The target was the carboxysome shell and ethanolamine utilization microcompartment protein CcmL/EutN from an unclassified Psychrobacillus.

Target sequence: MSQAIGMIETIGLVGSIEAADAMIKSANVTLIKQEMIDGGIVTVIVQGDVGAVQAAVEAGQDAAKRVGQLLGAHVIPRPDHSVYDMIEPLDYNKQVESETPPKPLRTKAVKPIEPPSTDS

Starting minibinder sequence: QSSESKKKLLEFFYNNEIFAYEQLYKIRKNADDDDDEYKEKRAAYKKELIELLIILAKKIKDLQ

In silico complex, binder last:
């Protein structure tokens, strides 16, 4: 049986941390990704059994709402292969080549010692 | 909650701690940029990063 995917989108990191904490503590799900993009939008992705993911997302969105920064919450009970293609390794940052100012941007500068191959 | 789930959550908190410190370092390094337009956004982001560090420290302590 394929595993479900749960996603919480927040404005800012505090909301994403509160959501992730609540999700992991409320259900048997695995945190598989945290993605940060321009504008301070943070997405936290968990995986697990459909019922567990539904419970986790409900708890996570409630936690994010309490800090006032929830953008969205999603459950994909049977994600197709295109959803899995969108889940990238945590050491990849999609905003890498932007002339983005040095304000809220990428996660770390540590990773680019070996370009993962096609980071042009 | 399994011990493996607790370990992964701790790792998640630690990674966010590292990120917050690096972001604060970048803000301090670029504080000489004379960017009046970004002044309020930068101050708000710095405040968010500090709040995040306080929250993470508490969550890490509670989880151990």
């Amino acid at each position: 049986m394929s595993q479900a995917i749960g996603m919480i989108e927040t404005i800012g990191l505090v909301g994403s941390i509160e959501a992730a904490d609540a999700m992991i503590k409320s259900a048997n799900v695995t945190l598989i990704k945290q993605e940060m993009i321009d504008g301070g939008i943070v997405t936290v992705i968990v995986q697990g059994d459909v019922g567990a993911v539904q419970a986790a997302v409900e708890a996570g969105q409630d936690a994010a709402k309490r800090v006032g920064q929830l953008l969205g919450a999603h459950v994909i009970p049977r994600p197709d292969h295109s959803v899995y293609d969108m889940i990238e390794p945590l050491d990849y940052n999609k905003q890498v080549e932007s002339e983005t100012p040095p304000k809220p941007l990428r996660t770390k500068a540590v990773k680019p010692i070996e370009p993962p191959s096609t980071d042009s | 909650q399994s011990s493996e789930s607790k370990k992964k959550l701790l790792e998640f908190f630690y990674n966010n701690e590292i990120f917050a410190y690096e972001q604060l370092y970048k803000i301090r390094k670029n504080a000489d940029d004379d960017d009046d337009e970004y002044k309020e956004k930068r101050a708000a982001y710095k405040k968010e990063l500090i709040e995040l560090l306080i929250i993470l420290a508490k969550k890490i302590k509670d989880l151990q």

All structures and binding outcomes described here were computed, and none was measured.

The first variant put proline in place of binder Glu22, which had no lasting target contact, and methionine in place of Lys26, which grazed target Pro102. As far as predicted binding went, the pair was highly detrimental, and the starting design remained the running best. The variant could not be placed reliably on the target. Proline, lacking a backbone amide hydrogen, may have disrupted the binder's first helix.

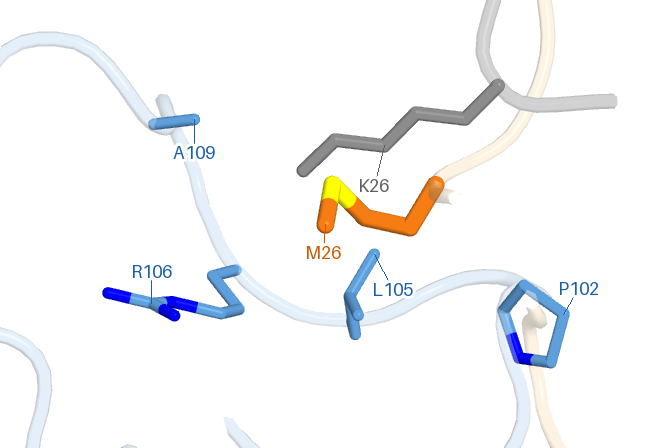
Methionine (orange) in place of Lys26 (gray), laid onto the earlier pose, with target Pro102, Leu105 and Arg106 in blue. Here and below, any dashes link polar atoms that lie close in one sampled model; the text follows the consensus of the predictions, so the two can differ.

The second variant had alanine in place of binder Ser5, which brushed target Ile24 and Asn28, and arginine in place of Glu22. In the prediction it looked like a far worse binder than the running best. No dependable pose emerged, so contacts could not show whether the lost hydroxyl or the reversed charge mattered.

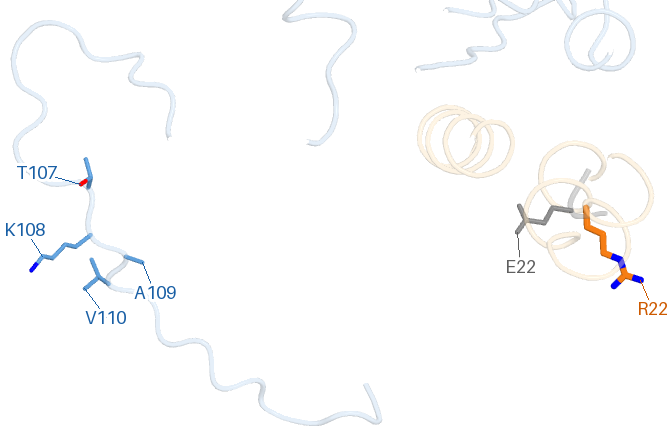
Arginine in place of Glu22, with target Thr107, Lys108 and Val110.

Next came tyrosine in place of binder Phe19, which lay against target Leu13 and Met36, and glutamate in place of Asp33, which had no steady partner. Together they rendered the modelled binder less sticky toward the target. Its position became uncertain, leaving the cause unresolved.

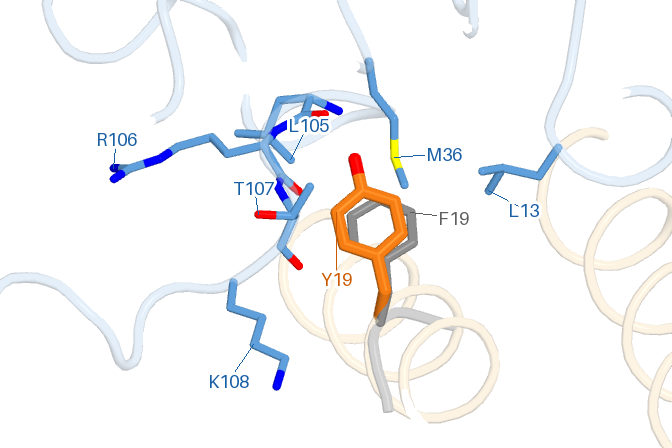
Tyrosine in place of Phe19, laid onto the earlier pose, with target Leu13 and Met36.

Methionine in place of the same Phe19 was paired with valine in place of its noncontacting neighbor Ile18. These replacements had a roughly neutral influence on predicted binding and were not kept. In a shifted pose, Met19 touched target Leu13 but not Met36, suggesting that an aromatic ring was not essential here.

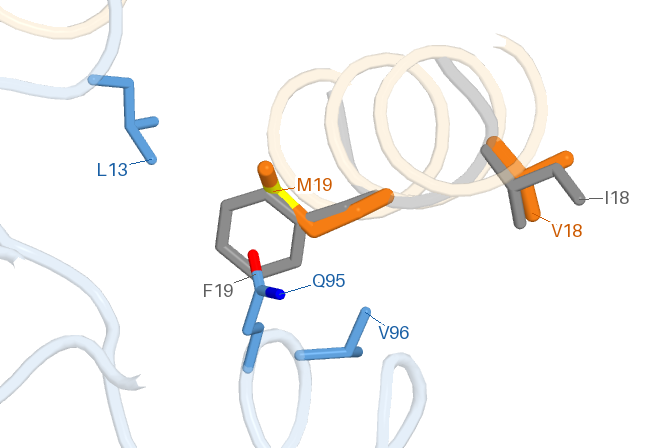
Methionine in place of Phe19 and valine in place of Ile18, with the old binder laid onto the new pose beside target Leu13, Gln95 and Val96.

Another first-helix variant put leucine in place of Phe13, which rested on target Ile17 and Asp21, and methionine in place of Asn16, which touched target Ile17 and hydrogen-bonded to Gln34. The resulting protein was predicted to be a much looser binder than the running best. It had no credible pose. Methionine could not reproduce the amide's hydrogen bond, although loss of the ring may also have contributed.

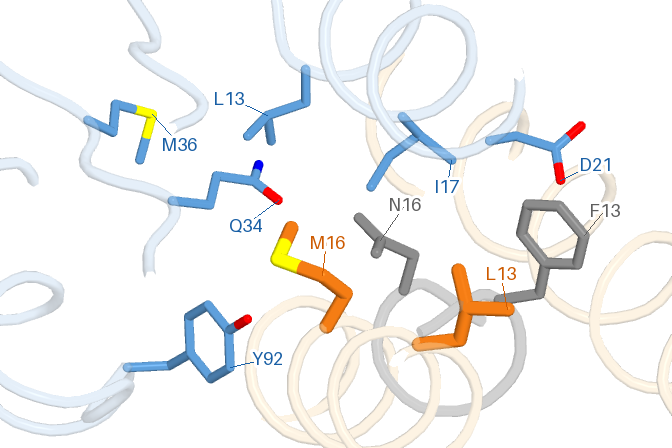
Leucine in place of Phe13 and methionine in place of Asn16, with target Ile17, Asp21 and Gln34.

Two of the binder's contacting rings were then changed together, with tyrosine in place of Phe13 and histidine in place of Phe19. For the modelled complex this was about affinity-neutral, and the running best stood. The pose moved: Tyr13 hydrogen-bonded to target Asp21, and binder Lys8 to the backbone of target Val29, while His19 only grazed target Val96. Binder Phe12, Leu52 and Leu56 lost their respective contacts with target Gln34, Val14 and Ile17. The new hydrogen bonds may have offset the lost packing.

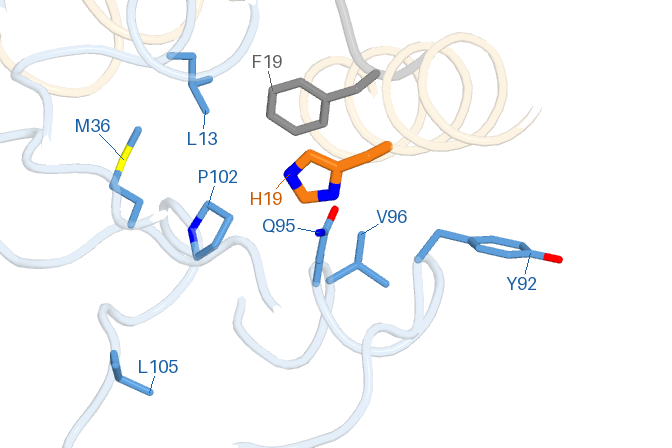
Histidine in place of Phe19, with target Leu13, Met36 and Val96.

In the binder's second helix, histidine in place of Glu48 accompanied isoleucine in place of Leu52. Glu48 had touched target Gly12 and hydrogen-bonded to the backbone of Leu13, while Leu52 had covered target Leu13, Val14 and Ile17. For computed binding, the pair was severely detrimental. No trustworthy pose remained. A carboxylate is well suited to accepting backbone hydrogen bonds, and histidine may have been a poor substitute.

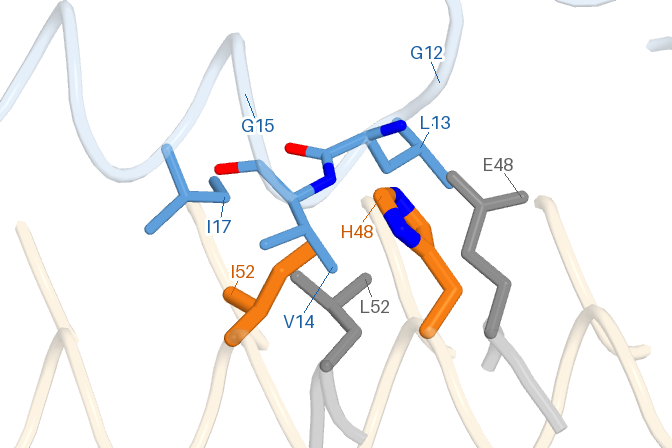
Histidine in place of Glu48 and isoleucine in place of Leu52, laid onto the earlier pose, with target Gly12, Leu13, Val14 and Ile17.

Tryptophan in place of binder Phe13, the ring on target Ile17 and Asp21, came with glutamine in place of Tyr38, which lacked a steady contact. This variant looked like a much worse binder than the running best in the prediction. It could not be positioned with confidence. The larger ring may have fitted poorly, but its effect was not isolated.

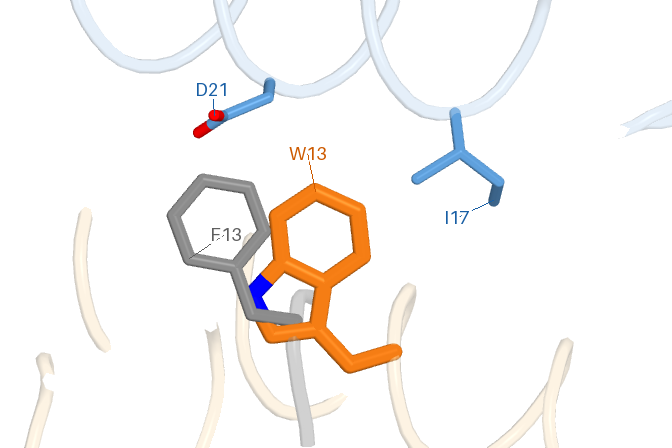
Tryptophan in place of Phe13, with target Ile17 and Asp21.

The next variant had aspartate in place of the binder's noncontacting Glu22 and glutamine in place of Glu48, the partner of the target's Leu13 backbone. These replacements made the binder less sticky in the computation. Its pose was again unreliable. Position 48 may have needed a negative charge, though every variant altering Glu22 had also fared badly.

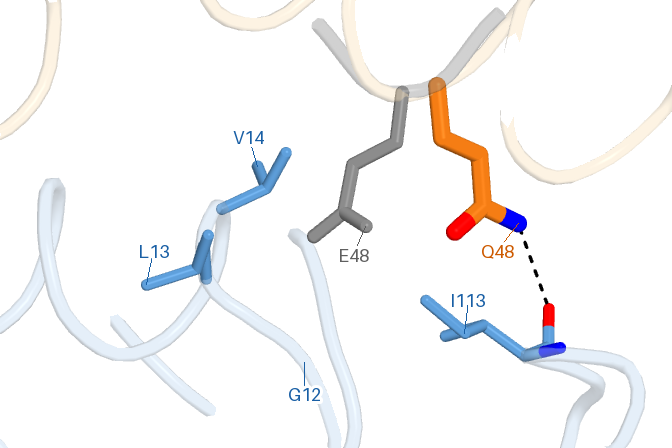
Glutamine in place of Glu48, with target Gly12, Leu13 and Val14.

Isoleucine in place of binder Glu51, which leaned on target Val14, was combined with glutamate in place of Leu56, which leaned on target Ile17. This pair within the binding region strongly disfavored predicted binding. No clear pose was found. One plausible cost was bringing a charge against the nonpolar Ile17.

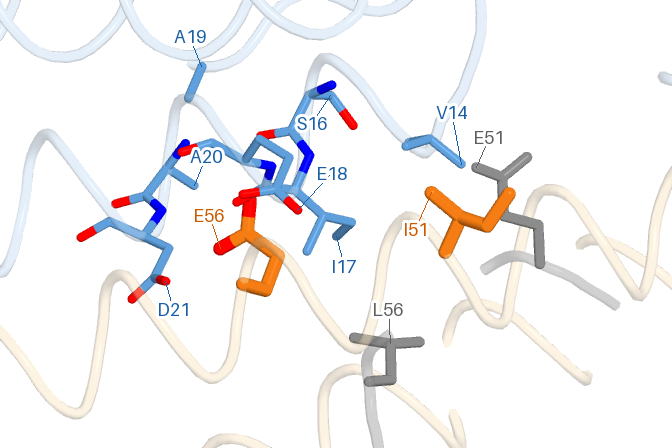
Isoleucine in place of Glu51 and glutamate in place of Leu56, laid onto the earlier pose, with target Val14, Ile17 and Glu18.

Phenylalanine was then tried in place of both binder Tyr38 and Lys59. The lysine had lain along target Ile17 and formed salt bridges with Glu18 and Asp21. The result was expected to bind far more loosely than the running best. Its placement was uncertain, but removing the positive charge facing the target's acidic pair was a likely liability.

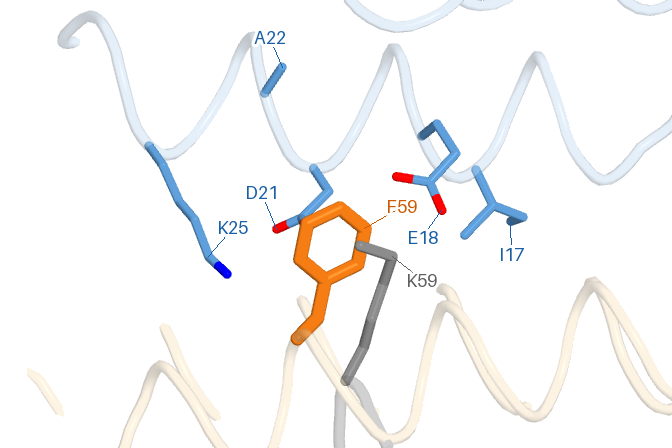
Phenylalanine in place of Lys59, laid onto the earlier pose, with target Ile17, Glu18 and Asp21.

Glutamate in place of the binder's noncontacting Tyr38 was joined by alanine in place of Leu52, which spanned target Leu13, Val14 and Ile17. For the modelled complex this was an affinity-enhancing change, and the variant became the running best. Ala52 touched only target Leu13, and Glu38 had no steady partner, but the pose shifted and binder Glu48 gained a hydrogen bond to the backbone of target Val14. The smaller side chain may have let the helix settle differently, although neither replacement was tested alone.

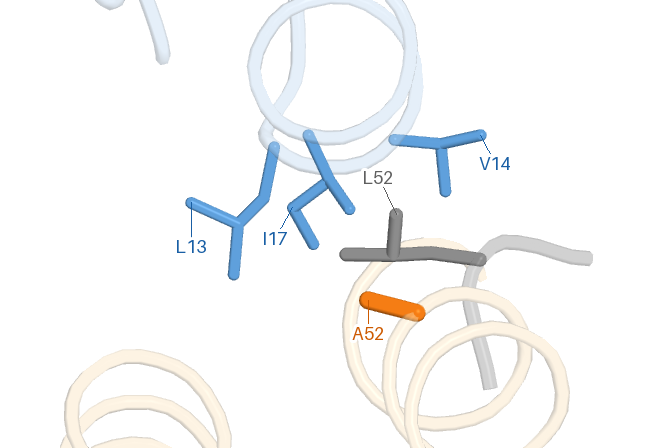
Alanine in place of Leu52, with target Leu13, Val14 and Ile17.

On that background came methionine in place of binder Phe12, which contacted target Ile17, Ala20, Leu31 and Gln34, and isoleucine in place of Lys26, which now brushed target Leu105. As far as predicted binding went, the pair was greatly beneficial, and both were carried forward. Met12 kept the ring's partners except Ile17, while Ile26 made no lasting contact. As the pose adjusted, binder Ser5 hydrogen-bonded to the backbone of target Val29, and binder Lys8 met target Thr30 and Leu31. Binder Leu9 left target Lys25, and binder Asn16 left target Ile17. Flexible methionine may have eased the first helix toward the target's strand, but the gain belonged to the pair.

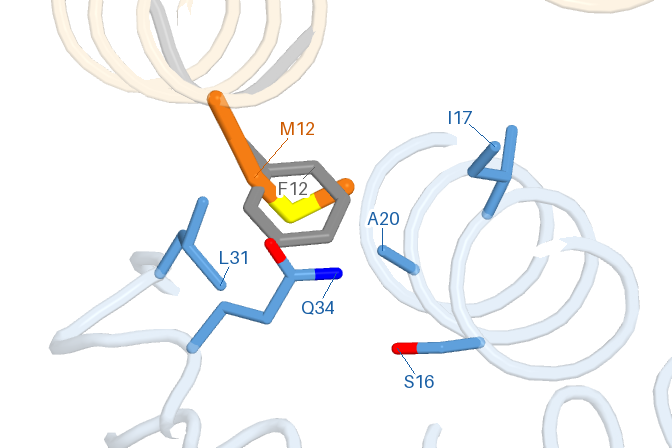
Methionine in place of Phe12, with the old binder laid onto the new pose beside target Ile17, Ala20, Leu31 and Gln34.

Tyrosine in place of binder Phe19, now resting on target Met36, was paired with methionine in place of the salt-bridging Lys59. The modelled variant looked like a worse binder than the running best and was dropped. Despite a shift in pose, both new side chains kept the old packing, but the salt bridges to target Glu18 and Asp21 disappeared. Lost charge would fit both replacements of Lys59, although Tyr19 had also appeared in an earlier unfavorable pair.

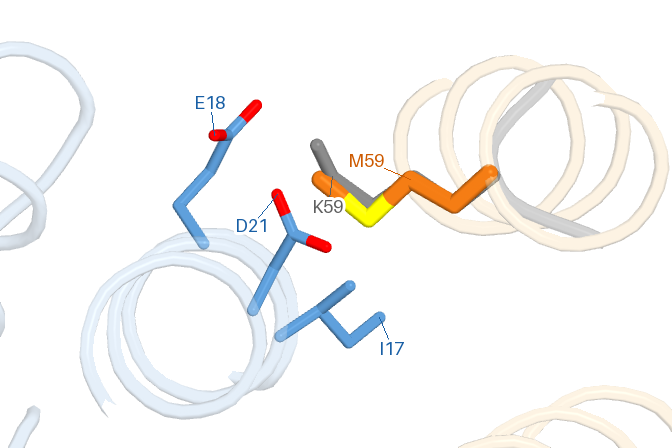
Methionine in place of Lys59, with target Ile17, Glu18 and Asp21.

Leucine in place of binder Ile55, which touched target Val14, came with glutamine in place of the noncontacting Ala57. They left the binder about as sticky as before in the prediction and were not adopted. In an altered pose, Leu55 reached target Ile17 and Glu18 as well as Val14, while binder Lys59 stopped packing against Ile17 and Glu18. Contact seemed merely to have passed from one residue to another.

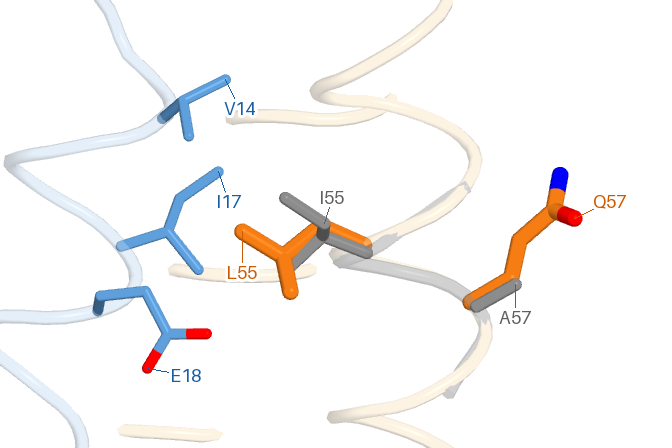
Leucine in place of Ile55 and glutamine in place of Ala57, with the old binder laid onto the new pose beside target Val14, Ile17 and Glu18.

Another variant put leucine in place of binder Asn15, which skimmed target Lys94, and tryptophan in place of Phe19, the ring on target Met36. Together they disfavored computed binding and were discarded. With the binder repositioned, Leu15 grazed target Arg106, and Trp19 touched target Leu13 and Met36. These contacts did not explain the decline.

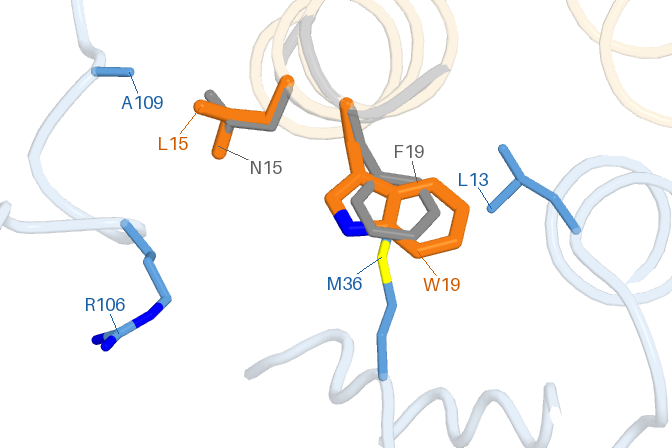
Leucine in place of Asn15 and tryptophan in place of Phe19, with the old binder laid onto the new pose beside target Leu13, Met36 and Arg106.

Serine in place of Gln1, at the binder's amino terminus, was combined with histidine in place of Arg42 in the second helix. Neither old residue had a steady target contact in the running best. The resulting protein was predicted to be a tighter binder and became the running best. The pose shifted, and binder His42, Phe19, Gln23 and Tyr45 gained contacts with target Thr107, Leu105, Pro104 and Arg106, respectively. Removing arginine may have reduced repulsion from this positively charged loop, though a contribution from serine could not be excluded.

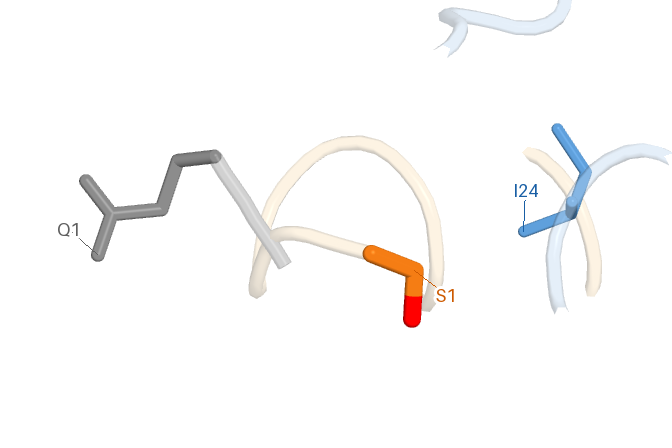
Serine in place of Gln1, with the old binder laid onto the new pose and target Ile24 shown.

This variant was the best overall, with a confidently modelled interface and far better predicted binding than the starting design. It carried Ser1, Met12, Ile26, Glu38, His42 and Ala52.

Final sequence: SSSESKKKLLEMFYNNEIFAYEQLYIIRKNADDDDDEEKEKHAAYKKELIEALIILAKKIKDLQ

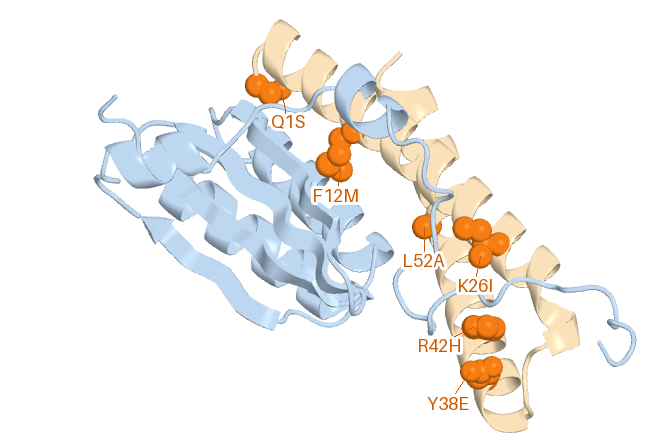
The final complex, with the target pale blue, the binder pale orange and side chains that differ from the start as orange spheres.

The predictions favored a binder that covered the target's nonpolar helical face. Binder Leu9, Phe13, Ile55 and Leu56 lay over target Val14, Ile17, Ala20 and Ile24, while Met12 reached target Leu31 and Gln34. Flexible methionine at position 12 and small alanine at 52 each belonged to a favorable pair, so bulk was not the main requirement. No variant replacing Phe19, beside target Met36, improved on the running best.

The favored design also kept its polar anchors: the amide of Asn16 for target Gln34, the carboxylate of Glu48 for the target's Leu13 backbone and Arg106, and the positive charge of Lys59 for target Glu18 and Asp21. It engaged the target's basic, proline-rich loop as well. In the final model, binder Ile26 lay along target Pro102 to Pro104, Gln23 hydrogen-bonded to the backbone of target Leu105, His42 met target Thr107, and Glu38 formed a salt bridge with target Lys108.

The predictions disfavored variants that removed those anchors, put a charge at binder position 56, introduced tryptophan at 13 or 19, or replaced Glu22. Because every replacement came with a partner, each of these single-position preferences remained an inference.